Mutating a nanobody against an actinomycete thioesterase

The target is a thioesterase from Actinomycetes: MIRVTPPCWSAEVRYAEADQQGVVFNAHYLLYCDEAMGAFCAQHHILEFAQLVRLKTSTLTWHAPARWGDTIDVFVSVAGLGRTSVSIQFELRVGERSCCTVDTVYVYADDAGAPQPIPDTIRQVLLPENDTR

The starting nanobody, numbered sequentially along its chain, is: QVQLVESGGGLAKPGGSLRLSCVATGTFLIILIMGWYRQAPGKDRELVAEISDDGITNYADSVKGRFTISRDDAKNAVYLQMSDLKSEDTAVYYCNIDVVLLEGNTLTVDDYWGQGTRVTVSS

Backbone model:
């Protein structure tokens, strides 16, 4: 994964987010990803997409701890795009140190919770350039 | 890689029944949605029915009450029970699945189509 843009979301680790050893408790990494997803969608003018997707699965892989007082930067990339779903990879870093990689699948759902096709306008935001499908 | 094998198409009379089956094989983690589309000559492909891994179903208005979709996750199969068949149901029926899979160590999503099975309803 190549980092050519600033992180989508950054925050300083709060005292309450760390355990007695100063290490961020595992559940907070999902909250950091959720903030980054919202920021990504807001930055690309598709905030309504963030409001309608439902998380289907997440896989977290820890590489190094983040600690109280660290600044966590979250980078967002689109790893795949289906008819009703998108896979997003989050990379959480402290400086140049990769702390966690989170692979997430979101399903685009209607108000009743049923999966629905991602609209073409949103699809274009999520696609690599020159992919017309 | 993922392959879909459809079966159960054929000839039926108006008012008759057919059961379509589709079995997915290959390397995937989750089948998010399994479904059936159809394409009649000269028409666009249209959704007939689909079912999510949570059991949520969606039917085209033209088939509600006559067709029933179901899935068997142990067999990675989806079925379409077609009852009260009409001449308007004549089409090639295509199985489609949306899946979660691994490409290397990265989760990704994609969808796959069967080659189609013909259903003909004629008096």
């Amino acid at each position: 994964m190549i980092r050519v843009t600033p992180p989508c979301w950054s925050a300083e680790v709060r005292y309450a987010e760390a355990d007695q050893q100063g290490v961020v408790f595992n559940a907070h990494y999902l909250l950091y990803c959720d903030e980054a997803m919202g920021a990504f969608c807001a930055q690309h003018h598709i905030l309504e997409f963030a409001q309608l997707v439902r998380l289907k699965t997440s896989t977290l892989t820890w590489h190094a701890p983040a600690r109280w007082g660290d600044t966590i930067d979250v980078f967002v990339s689109v790893a795949g795009l289906g008819r009703t779903s998108v896979s997003i990879q989050f990379e959480l870093r402290v400086g140049e140190r990769s702390c966690c990689t989170v692979d997430t699948v979101y399903v685009y759902a209607d108000d009743a919770g049923a999966p629905q096709p991602i609209p073409d306008t949103i699809r274009q935001v999520l696609l690599p350039e020159n992919d017309t499908r | 890689q993922v392959q879909l094998v459809e079966s159960g198409g054929g000839l039926a009379k108006p008012g008759g029944s057919l059961r379509l089956s589709c079995v997915a094989t290959g390397t995937f983690l989750i089948i998010l949605i399994m479904g059936w589309y159809r394409q009649a000559p000269g028409k666009d492909r249209e959704l007939v029915a689909e079912i999510s891994d949570d059991g949520i179903t969606n039917y085209a208005d033209s088939v509600k009450g006559r067709f029933t979709i179901s899935r068997d996750d142990a067999k990675n199969a989806v079925y379409l029970q077609m009852s009260d068949l009409k001449s308007e149901d004549t089409a090639v029926y295509y199985c489609n699945i949306d899946v979660v899979l691994l490409e290397g160590n990265t989760l990704t999503v994609d969808d796959y189509w069967g080659q189609g099975t013909r259903v003909t309803v004629s008096s």

All structures and binding effects here come from computer prediction rather than measurement.

1. Problem: What follows from the nanobody mutations D54N in CDR2 and D98S in CDR3? Solution: Predicted affinity is lower. In the parent, the best design so far, Asp54 forms a salt bridge with target Lys56, and Asp98 pairs with target Arg83 and hydrogen-bonds to Thr84. The mutant cannot be placed reliably. Losing one or both charges may be responsible.

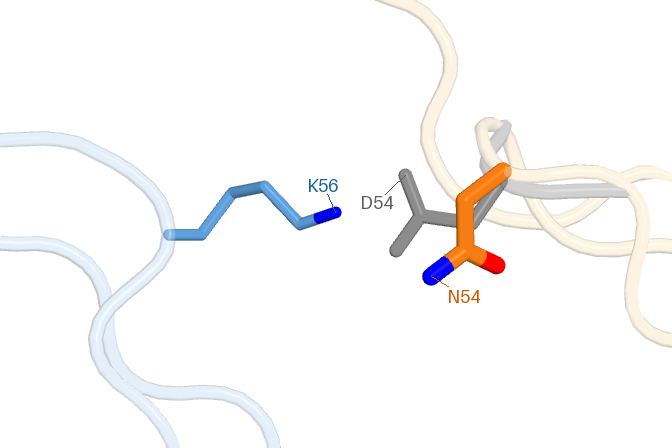
D54N near target Lys56, overlaid on the parent's pose, with the old side chain gray, the new one orange and target residues blue. The close-ups each come from a single predicted structure, whose polar contacts are dashed; the discussion ignores those that don't recur across predictions.

2. Problem: How do L102R and N105G, both in CDR3, affect the design? Solution: Predicted binding is improved, and this mutant becomes the parent. Leu102 has no lasting contact, whereas the long, polar Arg102 hydrogen-bonds to target Thr59. Gly105, like Asn105, only grazes target Asp103, but neighbouring Thr106 gains a hydrogen bond to it. These bonds may outweigh Val109's lost contact with target Ser85.

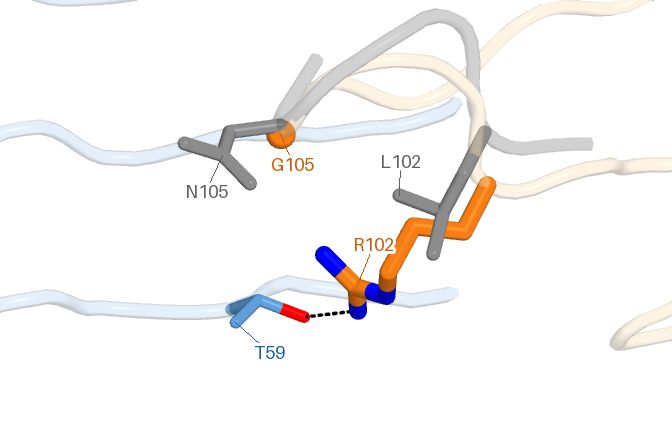
L102R and N105G, with target Thr59.

3. Problem: What happens with D53L, V100T, R102F and L107K? Solution: The mutant is a much poorer predicted binder, with no dependable pose. It removes the side chains that bond to target Lys56 (Asp53) and Thr59 (Arg102). It also puts polar groups where Val100 and Leu107 lie against target Val105, plausibly spoiling a hydrophobic patch.

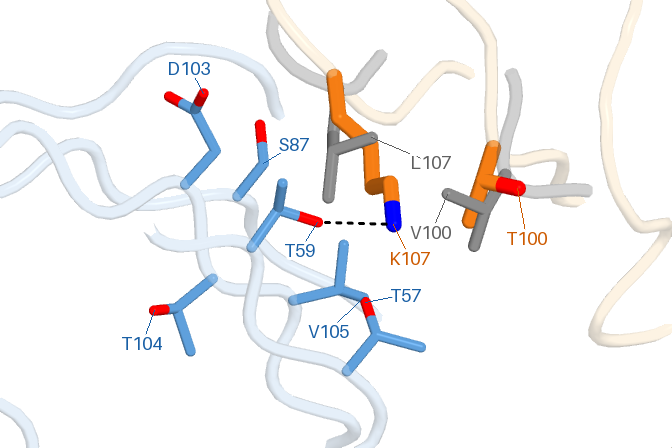
L107K and V100T, with target Thr57, Thr59, Ser87 and Asp103 to Val105.

4. Problem: How does CDR2 respond to S52H and I56P? Solution: Predicted binding is reduced. His52 keeps the serine's contact with target Pro115, but Pro56 loses the isoleucine's hold on target Gly113 and Ala114. The Asp54 salt bridge and some contacts of Leu32 and Ile33 also disappear, suggesting that the loops shift.

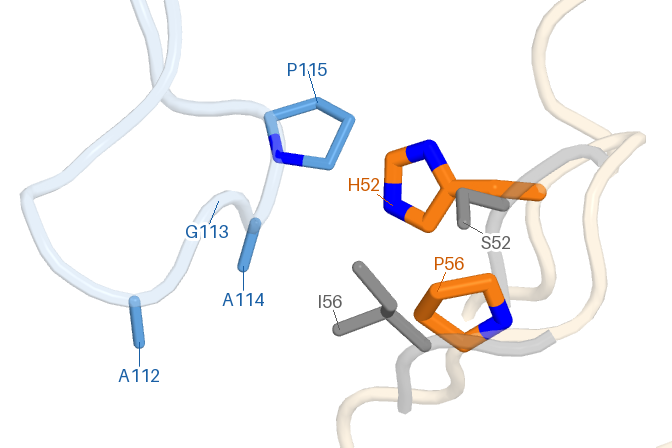
I56P and S52H, with target Ala112 to Pro115.

5. Problem: What is the effect of I33D in CDR1 with D110Y in CDR3? Solution: Predicted affinity is far lower. Asp33 keeps the isoleucine's contact with target Pro115 and trades Thr84 for a salt bridge to Arg83, which gains hydrogen bonds too. Tyr110 merely brushes target Gly82. However, Ile30, Leu32 and Arg102 lose contacts with target Lys56, Val107 and Thr59, respectively. The new polar bonds apparently cannot compensate.

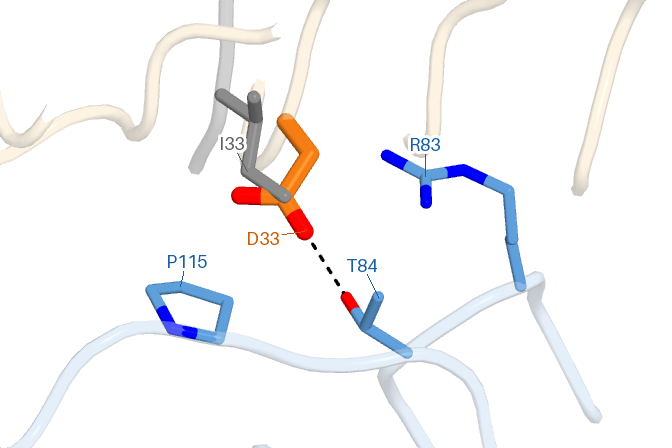
I33D, with target Arg83, Thr84 and Pro115.

6. Problem: How does a mutant with E50D, D53N, I56S and G105A fare? Solution: Predicted binding is sharply reduced, and its position is uncertain. The parent's Glu50 and Asp53 pair with target Arg83 and Lys56, while Ile56 covers target Gly113 and Ala114. Shortening the first acid, neutralizing the second and shrinking the isoleucine could each contribute.

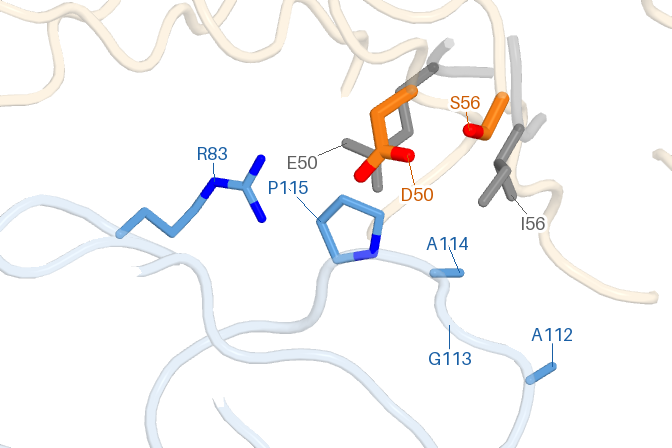
I56S and E50D, with target Arg83 and Ala112 to Pro115.

7. Problem: What do I33L, D98Y, G105A and V109T do together? Solution: They give a far poorer predicted binder, without a trustworthy pose. Tyr98 adds bulk where the parent's aspartate only skims target Arg83 and Thr84. Thr109 introduces a hydroxyl where valine meets target Gly80, Leu81 and Val105. Either might fit badly, but the mutations cannot be judged separately.

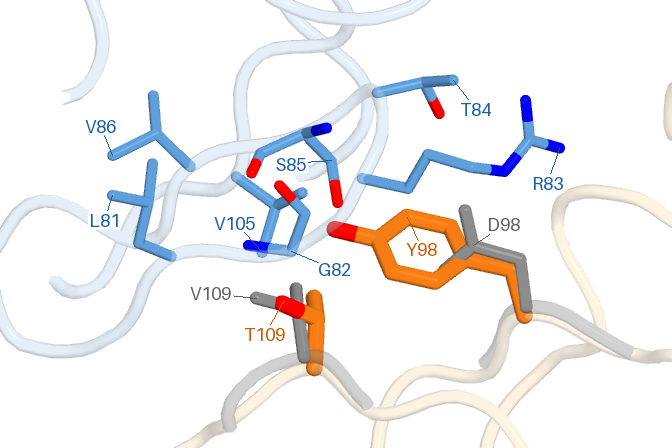
V109T and D98Y overlaid on the parent's pose, with target Leu81 to Val86 and Val105.

8. Problem: What comes of pairing L32R with D53M? Solution: Predicted affinity is much lower, and no convincing complex emerges. In the parent, Leu32 rests against target Lys56 and Val107, and Asp53 pairs with that lysine. Adding a positive charge while removing a negative one probably makes this region unwelcoming to the lysine.

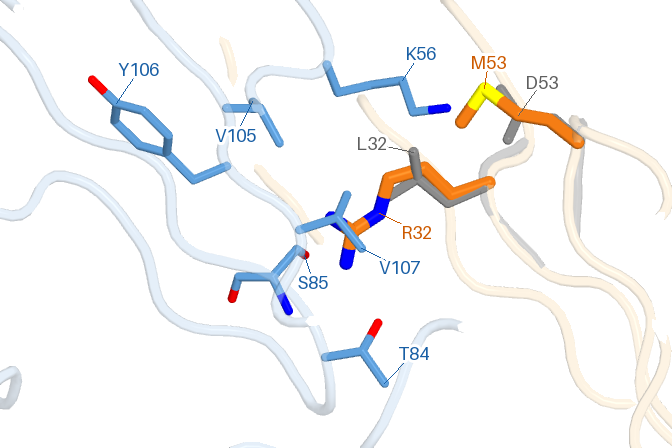
L32R and D53M overlaid on the parent's pose, with target Lys56, Thr84, Ser85 and Val105 to Val107.

9. Problem: How do S52K, T106I, L107Y and V109H change the prediction? Solution: Predicted binding is greatly reduced, leaving the pose unresolved. Isoleucine lacks the hydroxyl that Thr106 can offer target Asp103. The other mutations enlarge residues touching target Pro115 (Ser52) and Val105 (Leu107 and Val109). Crowding is possible, though no single mutation can be blamed.

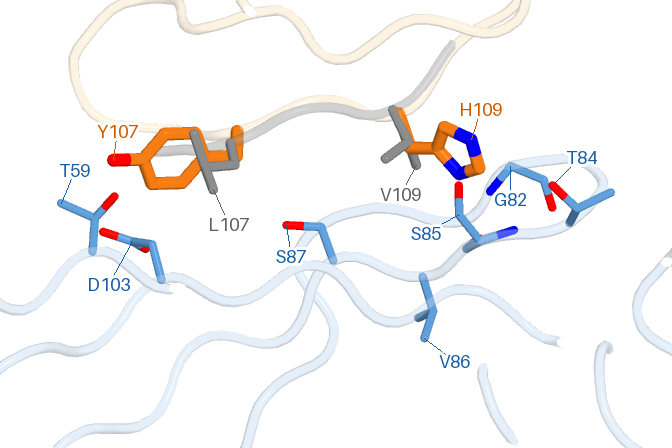
L107Y and V109H overlaid on the parent's pose, with target Thr59, Gly82, Thr84 to Ser87 and Asp103.

10. Problem: What results from L32Y with D54N? Solution: This is a much poorer predicted binder, with no reliable placement. Tyrosine may not fit the space Leu32 occupies beside target Lys56 and Val107. Asparagine also gives up the charge that pairs the parent's Asp54 with target Arg54 and Lys56.

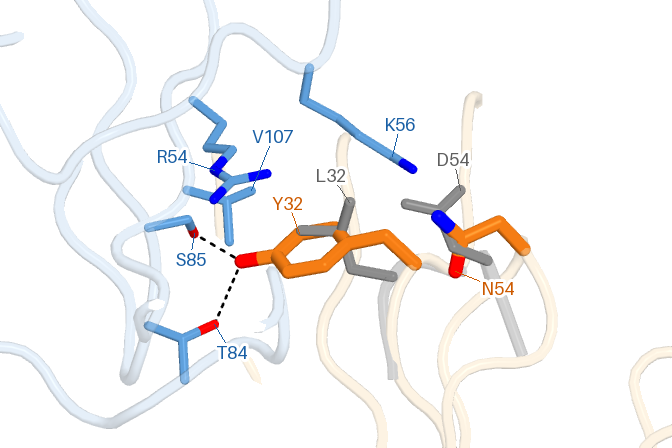
L32Y and D54N, with target Arg54, Lys56, Thr84, Ser85 and Val107.

11. Problem: What happens when I33L accompanies D54L? Solution: Predicted binding is essentially unchanged, and the parent stays. Leu33 keeps target Pro115 but loses Thr84, and Leu54 gives up the salt bridges, scarcely reaching target Lys56. Val109 gains contacts with target Ser85 and Val86, which may compensate. The charge of Asp54 therefore seems dispensable, at least here.

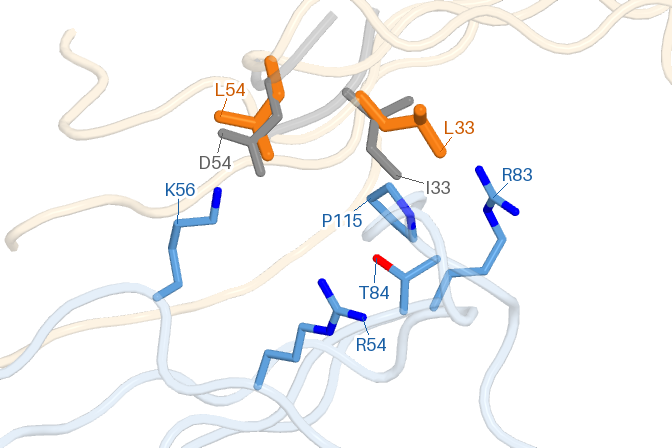
I33L and D54L, with target Arg54, Lys56, Arg83, Thr84 and Pro115.

12. Problem: How does the nanobody take L32A and V109I? Solution: Predicted affinity is far lower, and the binding mode is unclear. Alanine is probably too short to replace Leu32 against target Lys56 and Val107. Isoleucine adds a carbon where Val109 meets target Gly80, Leu81 and Val105, so its shape could also matter.

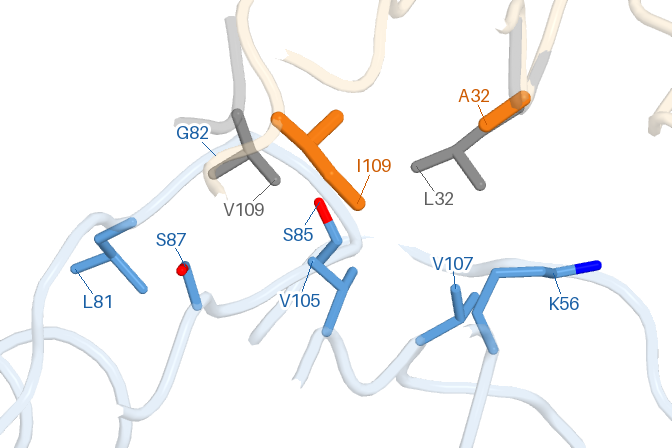
V109I and L32A overlaid on the parent's pose, with target Lys56, Leu81, Gly82, Ser85, Ser87, Val105 and Val107.

13. Problem: What is the outcome of L32F, E50D, V100I and L107K? Solution: Predicted binding is strongly reduced, with no credible pose. Phe32 and Ile100 enlarge side chains already touching the target, and Asp50 may fall short of target Arg83. As in mutant 3, Lys107 brings a charge near target Val105.

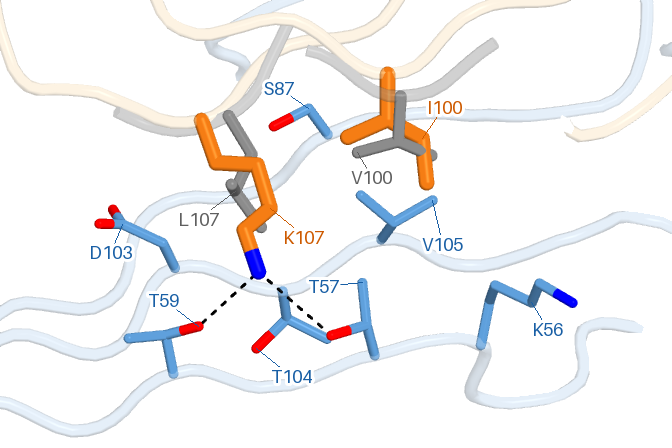
L107K and V100I, with target Lys56, Thr57, Thr59, Ser87 and Asp103 to Val105.

14. Problem: How do L32Y, S52I, V100Y and V109F perform? Solution: The result is a far poorer predicted binder that cannot be positioned with confidence. All the mutations add bulk at existing contacts, including those with target Val105, Val107 and Pro115, so crowding is plausible. Every mutant replacing Leu32 has fared badly, though each carries other mutations.

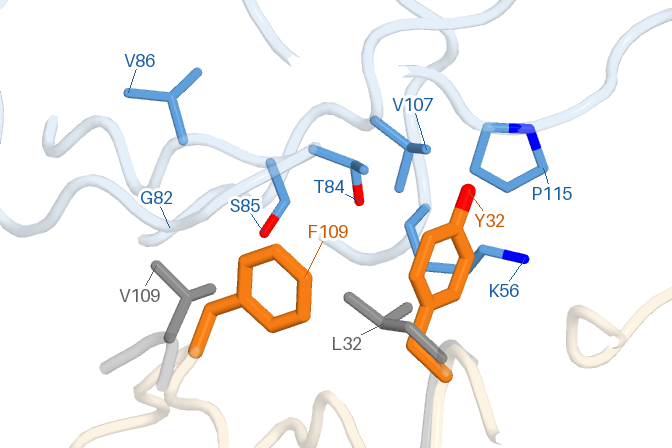
V109F and L32Y overlaid on the parent's pose, with target Lys56, Gly82, Thr84 to Val86, Val107 and Pro115.

15. Problem: What do L107M and V109H do in CDR3? Solution: Predicted affinity is higher, making this the new parent. His109 spreads over target Gly80 to Gly82 and Ser85 to Ser87, hydrogen-bonding to both serines as a valine side chain cannot. Met107 still touches target Asp103 and Val105 but loses the backbone bond to Ser87. Asp111 replaces Glu50 in pairing with target Arg83, while Ile30 and Ile33 each lose a contact. Mutant 9 also carries His109, so its value seems to depend on the accompanying mutations.

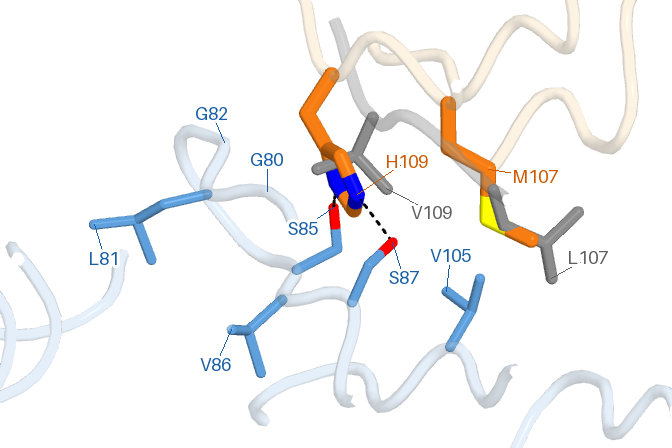
V109H and L107M, with target Gly80 to Gly82, Ser85 to Ser87 and Val105.

16. Problem: What follows from S52Y with D111N? Solution: Predicted binding is much reduced. Tyr52 touches target Ala114 as well as Pro115, but Ile56 loses target Gly113, and Ile30 and Asp54 lose target Lys56, although Asp53 gains contact with it. Asn111 forfeits the salt bridge to target Arg83. The large ring may displace its neighbours, though the lost charge could also count.

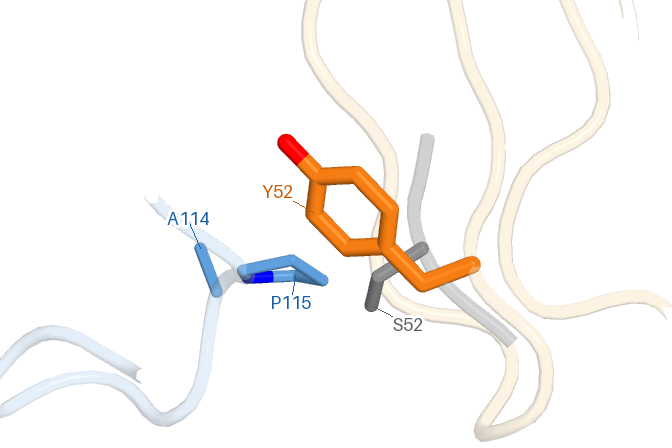
S52Y, with target Ala114 and Pro115.

17. Problem: How do D98E, V99A, G105T and D111N affect the design? Solution: The mutant is a better predicted binder and is kept. Asp98 bonds to target Arg83 and Thr84, whereas the longer Glu98 lies along target Gly82 to Thr84, hydrogen-bonding to the backbone of Arg83 to Ser85 and to the Thr84 and Ser85 side chains. Asn111 swaps a salt bridge for a bond to target Arg83's backbone, and framework Tyr37 also bonds to that arginine. Ala99 and Thr105 make no lasting contact. The new network plausibly explains the gain, though no mutation is tested alone.

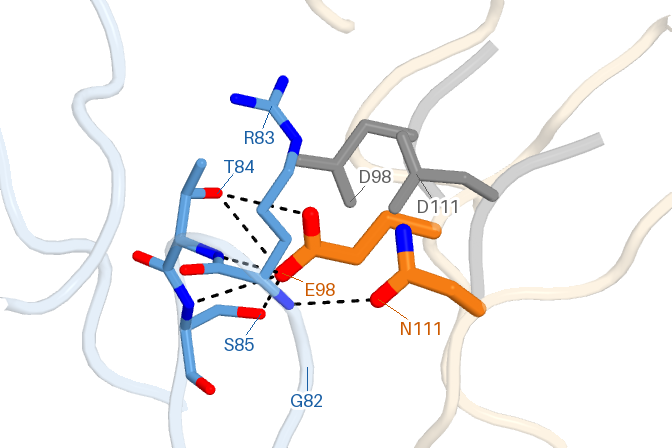
D98E and D111N, with target Gly82 to Ser85.

Mutant 17 is the best overall, with a confidently modelled interface and far higher predicted affinity than the start. It carries D98E, V99A, L102R, N105T, L107M, V109H and D111N, all in CDR3: QVQLVESGGGLAKPGGSLRLSCVATGTFLIILIMGWYRQAPGKDRELVAEISDDGITNYADSVKGRFTISRDDAKNAVYLQMSDLKSEDTAVYYCNIEAVLREGTTMTHDNYWGQGTRVTVSS

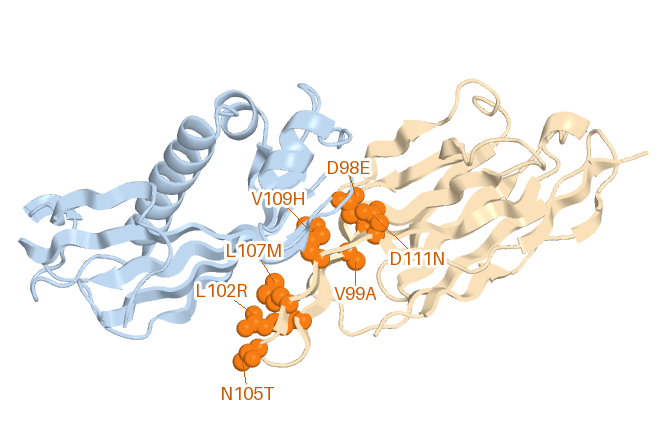
The final complex, with the target pale blue, the nanobody pale orange and side chains that differ from the start as orange spheres.

What does this target want? The predictions favor hydrogen-bonding side chains along its Gly80 to Ser87 stretch: glutamate at nanobody position 98, histidine at 109, and support from Tyr37 and Asn111. They favor acids facing its positive charges, Glu50 for target Arg83 and Asp53 for target Lys56, while Asp54 appears more negotiable. Medium-sized hydrophobic residues supply much of the rest: Leu32 and Val100 against target Val105, Ile33 against target Thr84 and Pro115, Ile56 against target Gly113 and Ala114, and Met107 beside target Asp103.

With the caution that mutations always come in groups, the predictions argue against replacing Leu32, enlarging Ser52, putting proline or serine at 56, or placing charges at 33 or 107. They also discourage gaining a salt bridge at the expense of established packing.